Engineer: A tryptophan on a strand lies at the heart of this site, on a lysozyme inhibitor from Budvicia.

The target sequence is: MKKLMLGLALVTLVGCNAAKTEKTTTETLIYYQCGNQPLDIRLDKEAQQVSVIIDGNEQHLRQVVSASGAQYSNAYYTFWSKGDSAMILRGTTIILNDCKLVP

The starting minibinder, of 79 residues, is: EEEEEEEEEEEARKFWEALLEQIRLLKEQIKESGDEHKEQALEFLEDELEDFDENISMDELASNLEFFLKIIENIIDSR

Predicted complex (target, then binder):
Amino acid sequence: MKKLMLGLALVTLVGCNAAKTEKTTTETLIYYQCGNQPLDIRLDKEAQQVSVIIDGNEQHLRQVVSASGAQYSNAYYTFWSKGDSAMILRGTTIILNDCKLVP
Amino acid sequence: EEEEEEEEEEEARKFWEALLEQIRLLKEQIKESGDEHKEQALEFLEDELEDFDENISMDELASNLEFFLKIIENIIDSR
């Protein structure tokens, strides 16, 4: 019985040590307005990815080369930002345009 | 090999310049029609193309030419 209680105390010490130092990748939230439609971007700079909901599905886009601004793509979609402006493409078809950064 | 690479870059640059000029002509044409969405999309592409000459390699430029051509074709076809 006493040894069981000592084991319990050691577990609590390990529990404190195992309490997450969260390597929380802090996502940056970026808001655009595309006419009457909001566009919410979650940027993970360390993973070089953004997350965005397109057609009701969450998409994960990885950074690709761009001349200026930032461009993120997967097999289906591209999020492309320049300054305060952005757009979304499906393949090579623009599906959201006139997206302006919301201060 | 060095000469071949230089020639390939010059041809890609000439094609890039022609594409930029076509975008500018299309933008003026679209401006007359009053379609602001297409006009702003073309401005977006124009800005990207203008910055390639200063900021990105000609190999990356050539790799992206088909992508830009397809976007432009889709803008034109959506009229």

Analyst: That is the target's Trp80, which meets the binder's second and third helices. All structures and binding changes here are computed predictions, not laboratory measurements.

Engineer: What does Phe44Leu do in the binder's second helix?

Analyst: Phe44 lies against target Trp80, Ser81, Lys82, Ser85, Ala86 and Met87. The mutation is predicted to destabilize the complex severely, and no reliable binding pose emerges. Leucine probably cannot cover this patch as a broad, flat ring does.

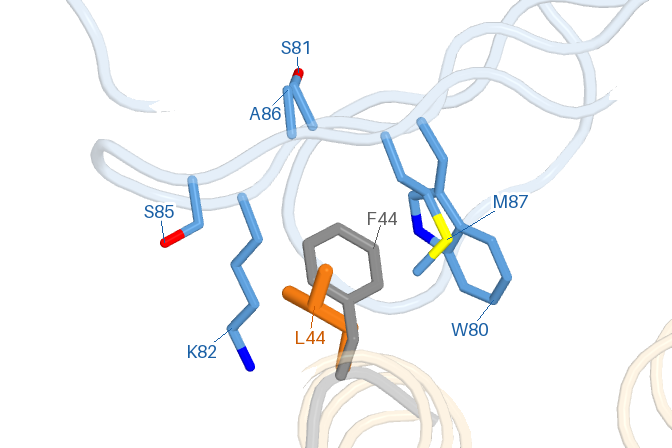
Phe44Leu is shown with the old side chain in gray, the new one in orange, and target residues including Trp80 and Met87 in blue. The close-ups each come from a single predicted structure, whose polar contacts are dashed; the text follows the consensus of the predictions, so the two can differ.

Engineer: And Lys70Val, in the third helix?

Analyst: Lys70 rests on target Thr92. This is a predicted loss, with the binder's placement uncertain. A short, branched valine may lack the reach, and it suits helices less well.

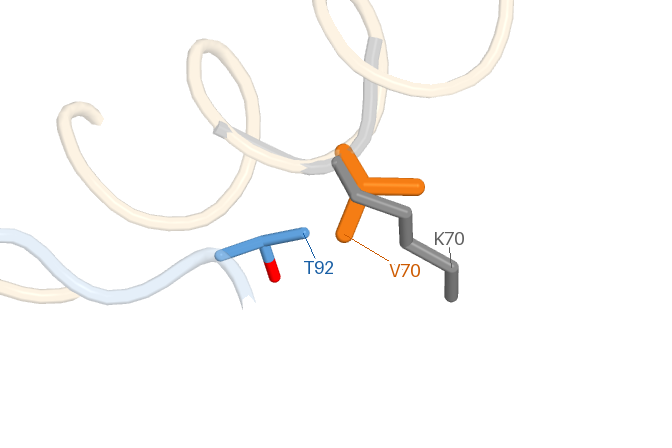
Lys70Val is overlaid on the earlier pose beside target Thr92.

Engineer: What about Asp47Ser?

Analyst: Asp47, in the second helix, only grazes target Lys82. The modelled interface improves, making this the running best. Serine hydrogen-bonds to that lysine through both side chain and backbone, though the benefit may instead come from removing a charge on a very acidic helix.

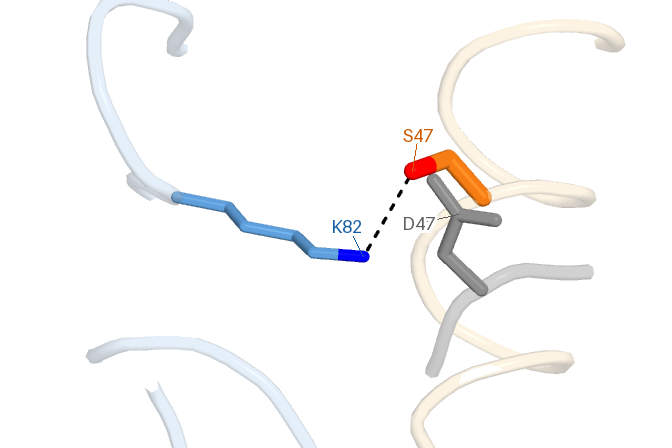
Asp47Ser is shown with target Lys82.

Engineer: Suppose that serine changes again, with Ser47Thr?

Analyst: Replacing this partner of target Lys82 is predicted to make little difference, so serine stays. Threonine makes no lasting contact, which suggests that losing aspartate matters more than gaining those hydrogen bonds.

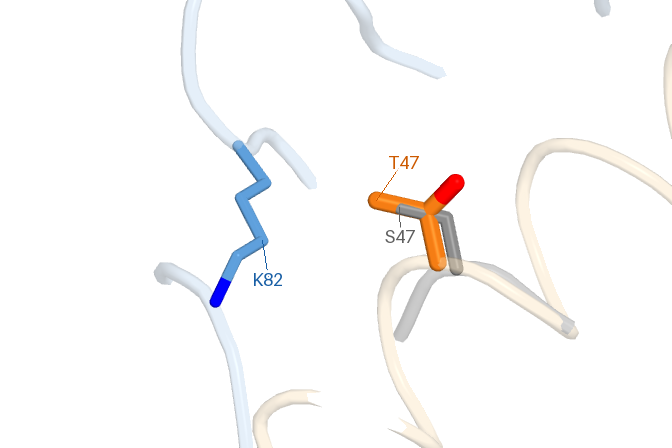
Ser47Thr appears beside target Lys82.

Engineer: How does the neighboring Glu48Leu fare?

Analyst: Glu48 hydrogen-bonds to target Ser68 and Gly69 and leans on Trp80 and Lys82. Leucine is predicted to stabilize the complex and is carried forward. It loses the side-chain hydrogen bonds but keeps the packing and a backbone bond to Ser68. A nonpolar group likely suits the tryptophan's surroundings better than a carboxylate.

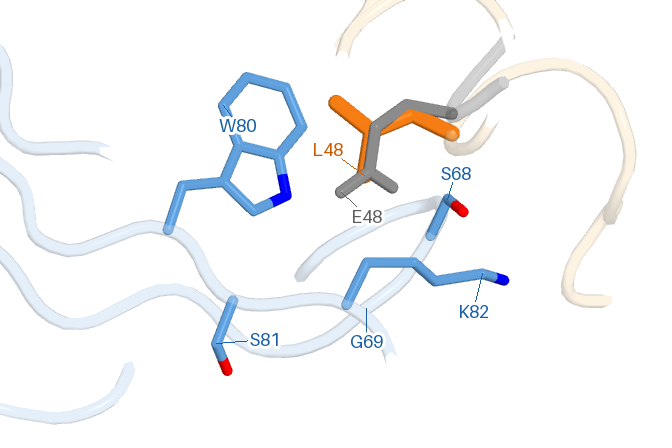
Glu48Leu is shown among target Ser68, Gly69, Trp80 and Lys82.

Engineer: What happens with Glu60Asp?

Analyst: Glu60, in the third helix, touches target Val65. The change is predicted to be neutral and is not kept. Aspartate reaches the same valine, so the extra length seems unnecessary.

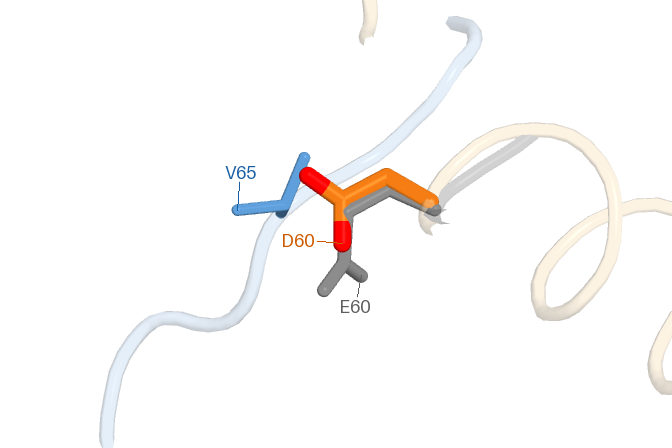
Glu60Asp appears with target Val65.

Engineer: And His37Ser + Phe52Val + Phe67Met together?

Analyst: The backbone of His37, in the second helix, bonds to target Asn97. Loop residue Phe52 brushes target Ala67, and third-helix Phe67 covers target Thr78, Trp80 and Thr92. The trio is predicted to be tolerated, without displacing the running best. Serine adds a hydrogen bond to Asn97 while methionine gives up Thr92, so their effects could cancel.

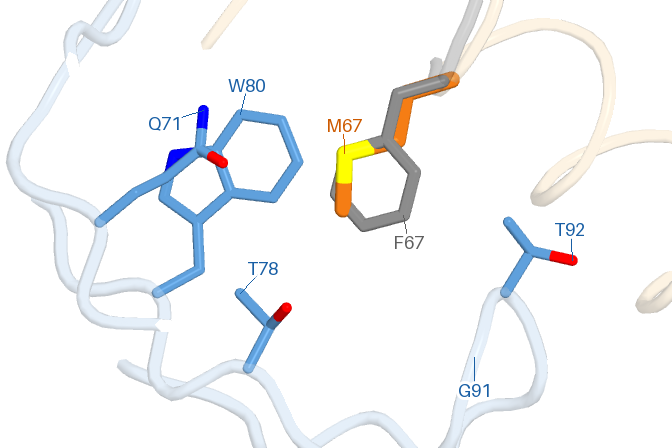
Phe67Met is shown near target Thr78, Trp80 and Thr92.

Engineer: What of Phe52Val + Asn64Phe?

Analyst: Phe52 has only its light contact. Asn64, in the third helix, touches target Ser66 and Ala67 and hydrogen-bonds to Gln71 and the Ala67 backbone. The modelled interface holds level, and neither mutation is kept. Val52 settles against target Ala67, and Phe64 against target Ala67, Ser68 and Trp80. New packing may just repay the lost hydrogen bonds.

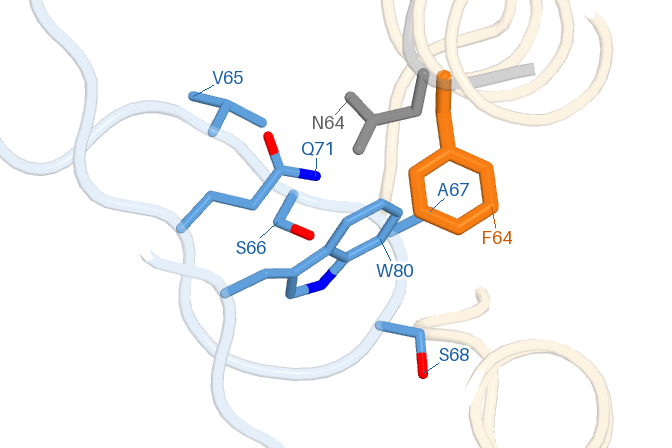
Asn64Phe appears among target Ala67, Ser68, Gln71 and Trp80.

Engineer: How about Phe52Val + Ile56Val + Asn64Phe?

Analyst: This adds a mutation at Ile56, a loop residue touching target Val65 and Ala67. The result is a predicted gain, and all three enter the running best. Phe64 again reaches target Trp80, and binder Phe67 picks up target Gln71. Only Ile56Val separates this from the previous trial, so it tips the balance in this combination. Valine keeps the same partners, however, so its contacts don't explain why.

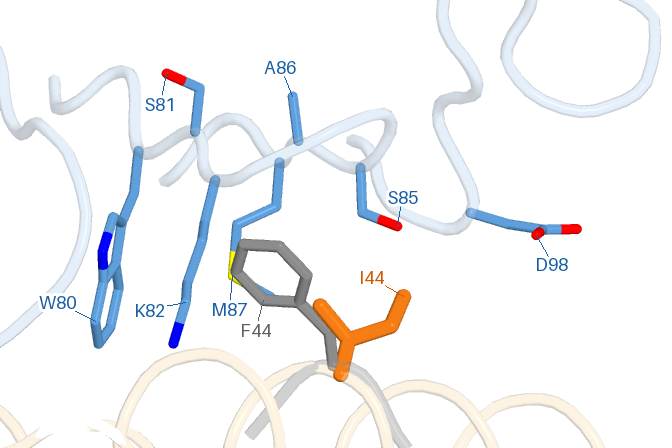
Phe44Ile is shown with target Trp80, Lys82 and Met87.

Engineer: Before that triple mutation, and directly after Phe52Val + Asn64Phe, comes Phe44Ile. How does it compare with the running best at that earlier point?

Analyst: Phe44 there spans its original target patch, from Trp80 to Met87. Isoleucine is expected to hurt badly, and it leaves no trustworthy pose. As with leucine, hydrophobicity alone seems a poor substitute for the ring.

Engineer: And Ile71Met, also on that earlier design?

Analyst: Ile71, in the third helix, nestles among target Trp80, Leu89, Thr92 and Ile94. The modelled interface deteriorates. Methionine loses Thr92, and its flexible chain may fit less snugly.

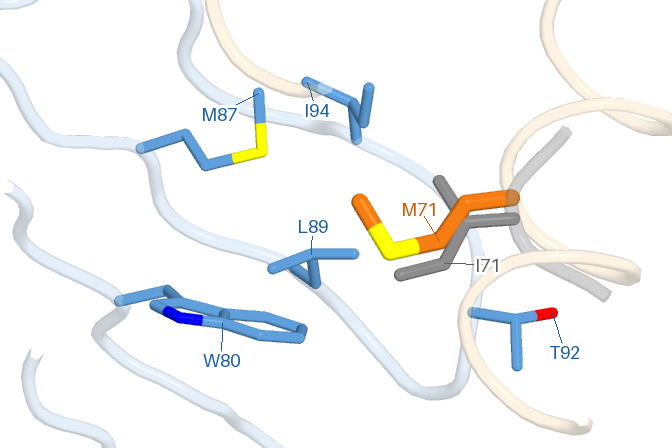
Ile71Met appears among target Trp80, Leu89, Thr92 and Ile94.

Engineer: So where does Phe52Val + Ile56Val + Asn64Phe leave the binder?

Analyst: Neither of those single mutations is kept, so the triple joins Asp47Ser and Glu48Leu in the running best.

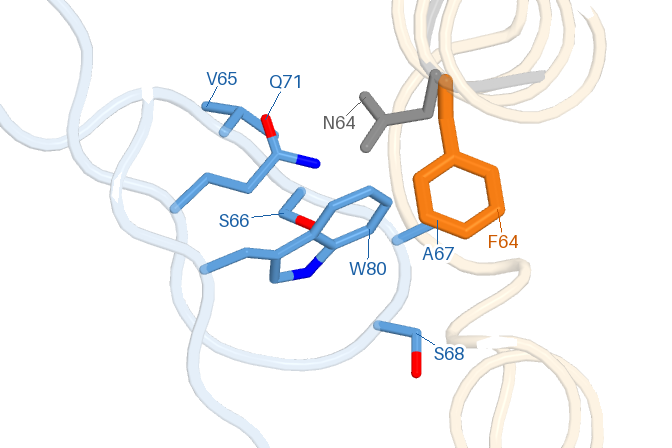
Asn64Phe is shown with target Val65, Ala67, Ser68 and Trp80.

Engineer: From there, what does Glu36Tyr + Phe67Met do?

Analyst: Glu36, in the second helix, has no stable partner, while Phe67 touches target Gln71, Thr78, Trp80 and Thr92. The pair is predicted to be damaging. Tyrosine hydrogen-bonds to target Asp98, but binder Gln40 loses its own bond there, and methionine keeps only Thr78 and Trp80. Either change could be responsible.

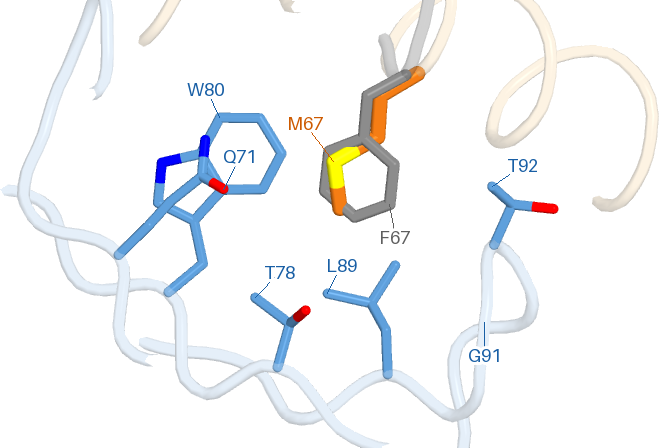
Phe67Met appears with target Gln71, Thr78, Trp80 and Thr92.

Engineer: And Val52Leu + Phe64Leu?

Analyst: Val52 skims target Ala67 and Ser68, and Phe64 presses on both plus Trp80. A large loss is predicted. Leu52 remains peripheral, Leu64 loses target Ser68, and binder Phe67 and Ile71 shed contacts too. The ring may support the packing of the whole helix, although neither mutation is tested alone.

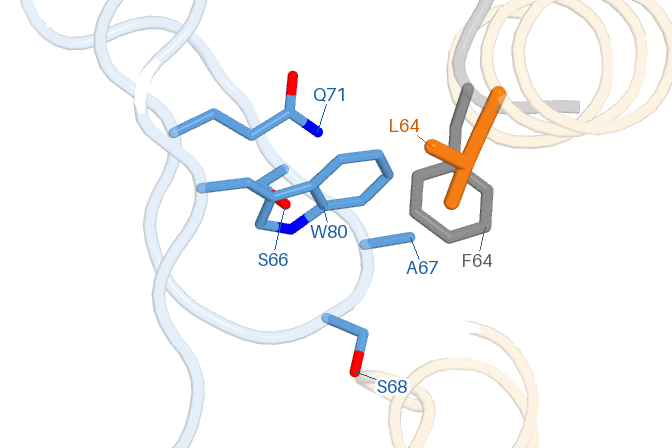
Phe64Leu is shown beside target Ala67, Ser68 and Trp80.

Engineer: What comes of Gln40Lys + Glu60Asp?

Analyst: Gln40, in the second helix, hydrogen-bonds to target Asp98, and Glu60 touches target Val65. The pair is expected to help and is carried forward. Lys40 lies against Asp98 without the hydrogen bond, and Asp60 stays on Val65. Since Glu60Asp alone is neutral in an earlier design, attraction between the lysine and the target's aspartate is a plausible cause.

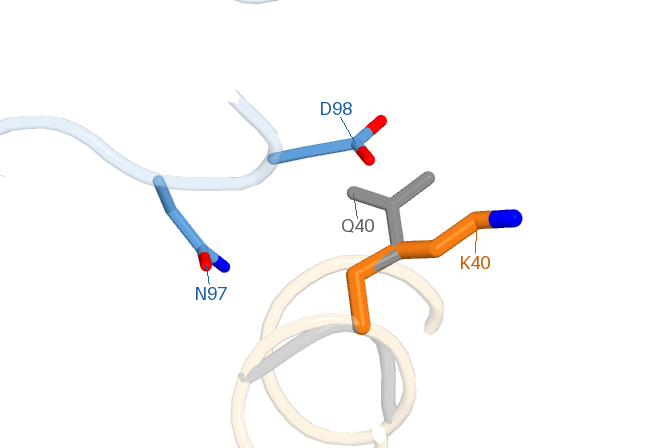
Gln40Lys appears near target Asn97 and Asp98.

Engineer: How does Glu36Tyr + Asp53Asn + Ile75Val fare?

Analyst: Glu36 still lacks a partner, loop residue Asp53 bonds backbone to backbone with target Ala67, and third-helix Ile75 meets target Ile94. Predicted binding is essentially unchanged, so the running best stands. Tyrosine bonds to target Asp98, and valine nearly loses Ile94. Asparagine preserves the backbone bond, which presumably needs no charge.

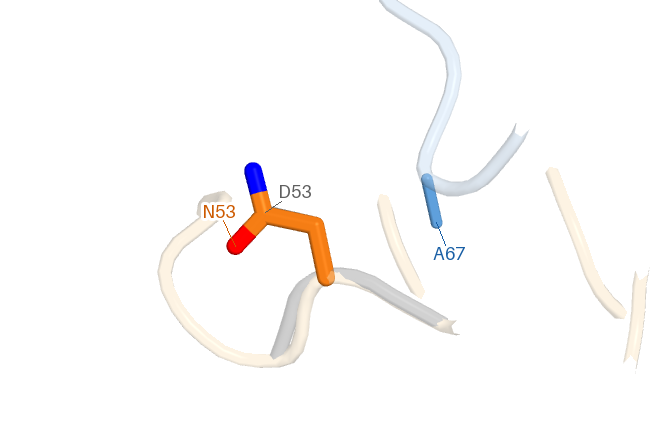
Asp53Asn is shown with target Ala67.

Engineer: And Phe44Arg + Lys70Gly?

Analyst: Phe44 covers the patch beside target Trp80, and Lys70 touches target Thr92. The modelled interface deteriorates sharply, with no dependable pose. Arginine puts charge on a largely nonpolar patch, while glycine removes a side chain and may loosen the helix. Their shares cannot be separated.

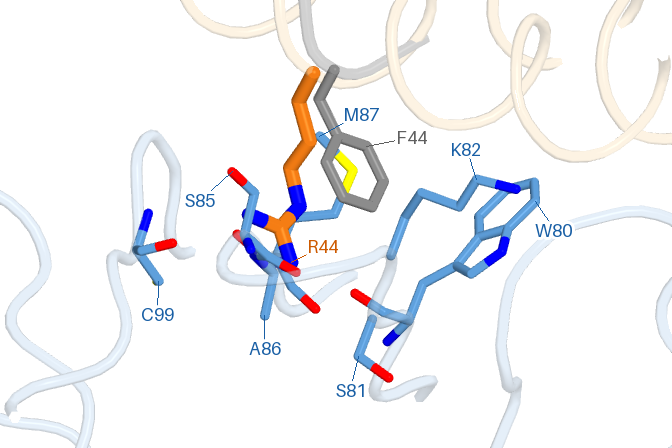
Phe44Arg is overlaid on the earlier pose near target Trp80, Lys82 and Met87.

Engineer: Which design is best overall?

Analyst: The one carrying Gln40Lys + Asp47Ser + Glu48Leu + Phe52Val + Ile56Val + Glu60Asp + Asn64Phe, a large predicted gain over the start with a confidently modelled interface.

Its sequence is: EEEEEEEEEEEARKFWEALLEQIRLLKEQIKESGDEHKEKALEFLESLLEDVDENVSMDDLASFLEFFLKIIENIIDSR

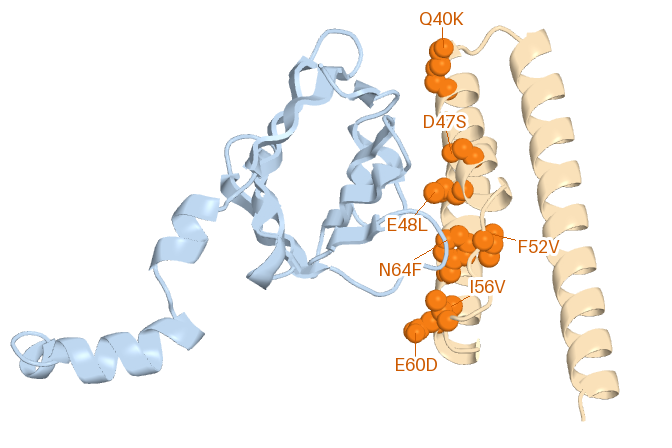
The final complex shows the target in pale blue and the binder in pale orange, with side chains that differ from the start as orange spheres.

Engineer: What does this target want from a binder?

Analyst: The predictions favor a nonpolar collar around target Trp80: aromatic rings at binder positions 44 and probably 64, leucine at 48 and isoleucine at 71. Binder Phe67 joins them, though its ring is less clearly needed. At the edges, they favor a small uncharged residue at 47, valine at 56 alongside Val52 and Phe64, lysine at 70, and probably lysine at 40 facing target Asp98. They argue against aliphatic replacements at 44, methionine at 71, shortening Lys70, and acidic side chains at 47 or 48.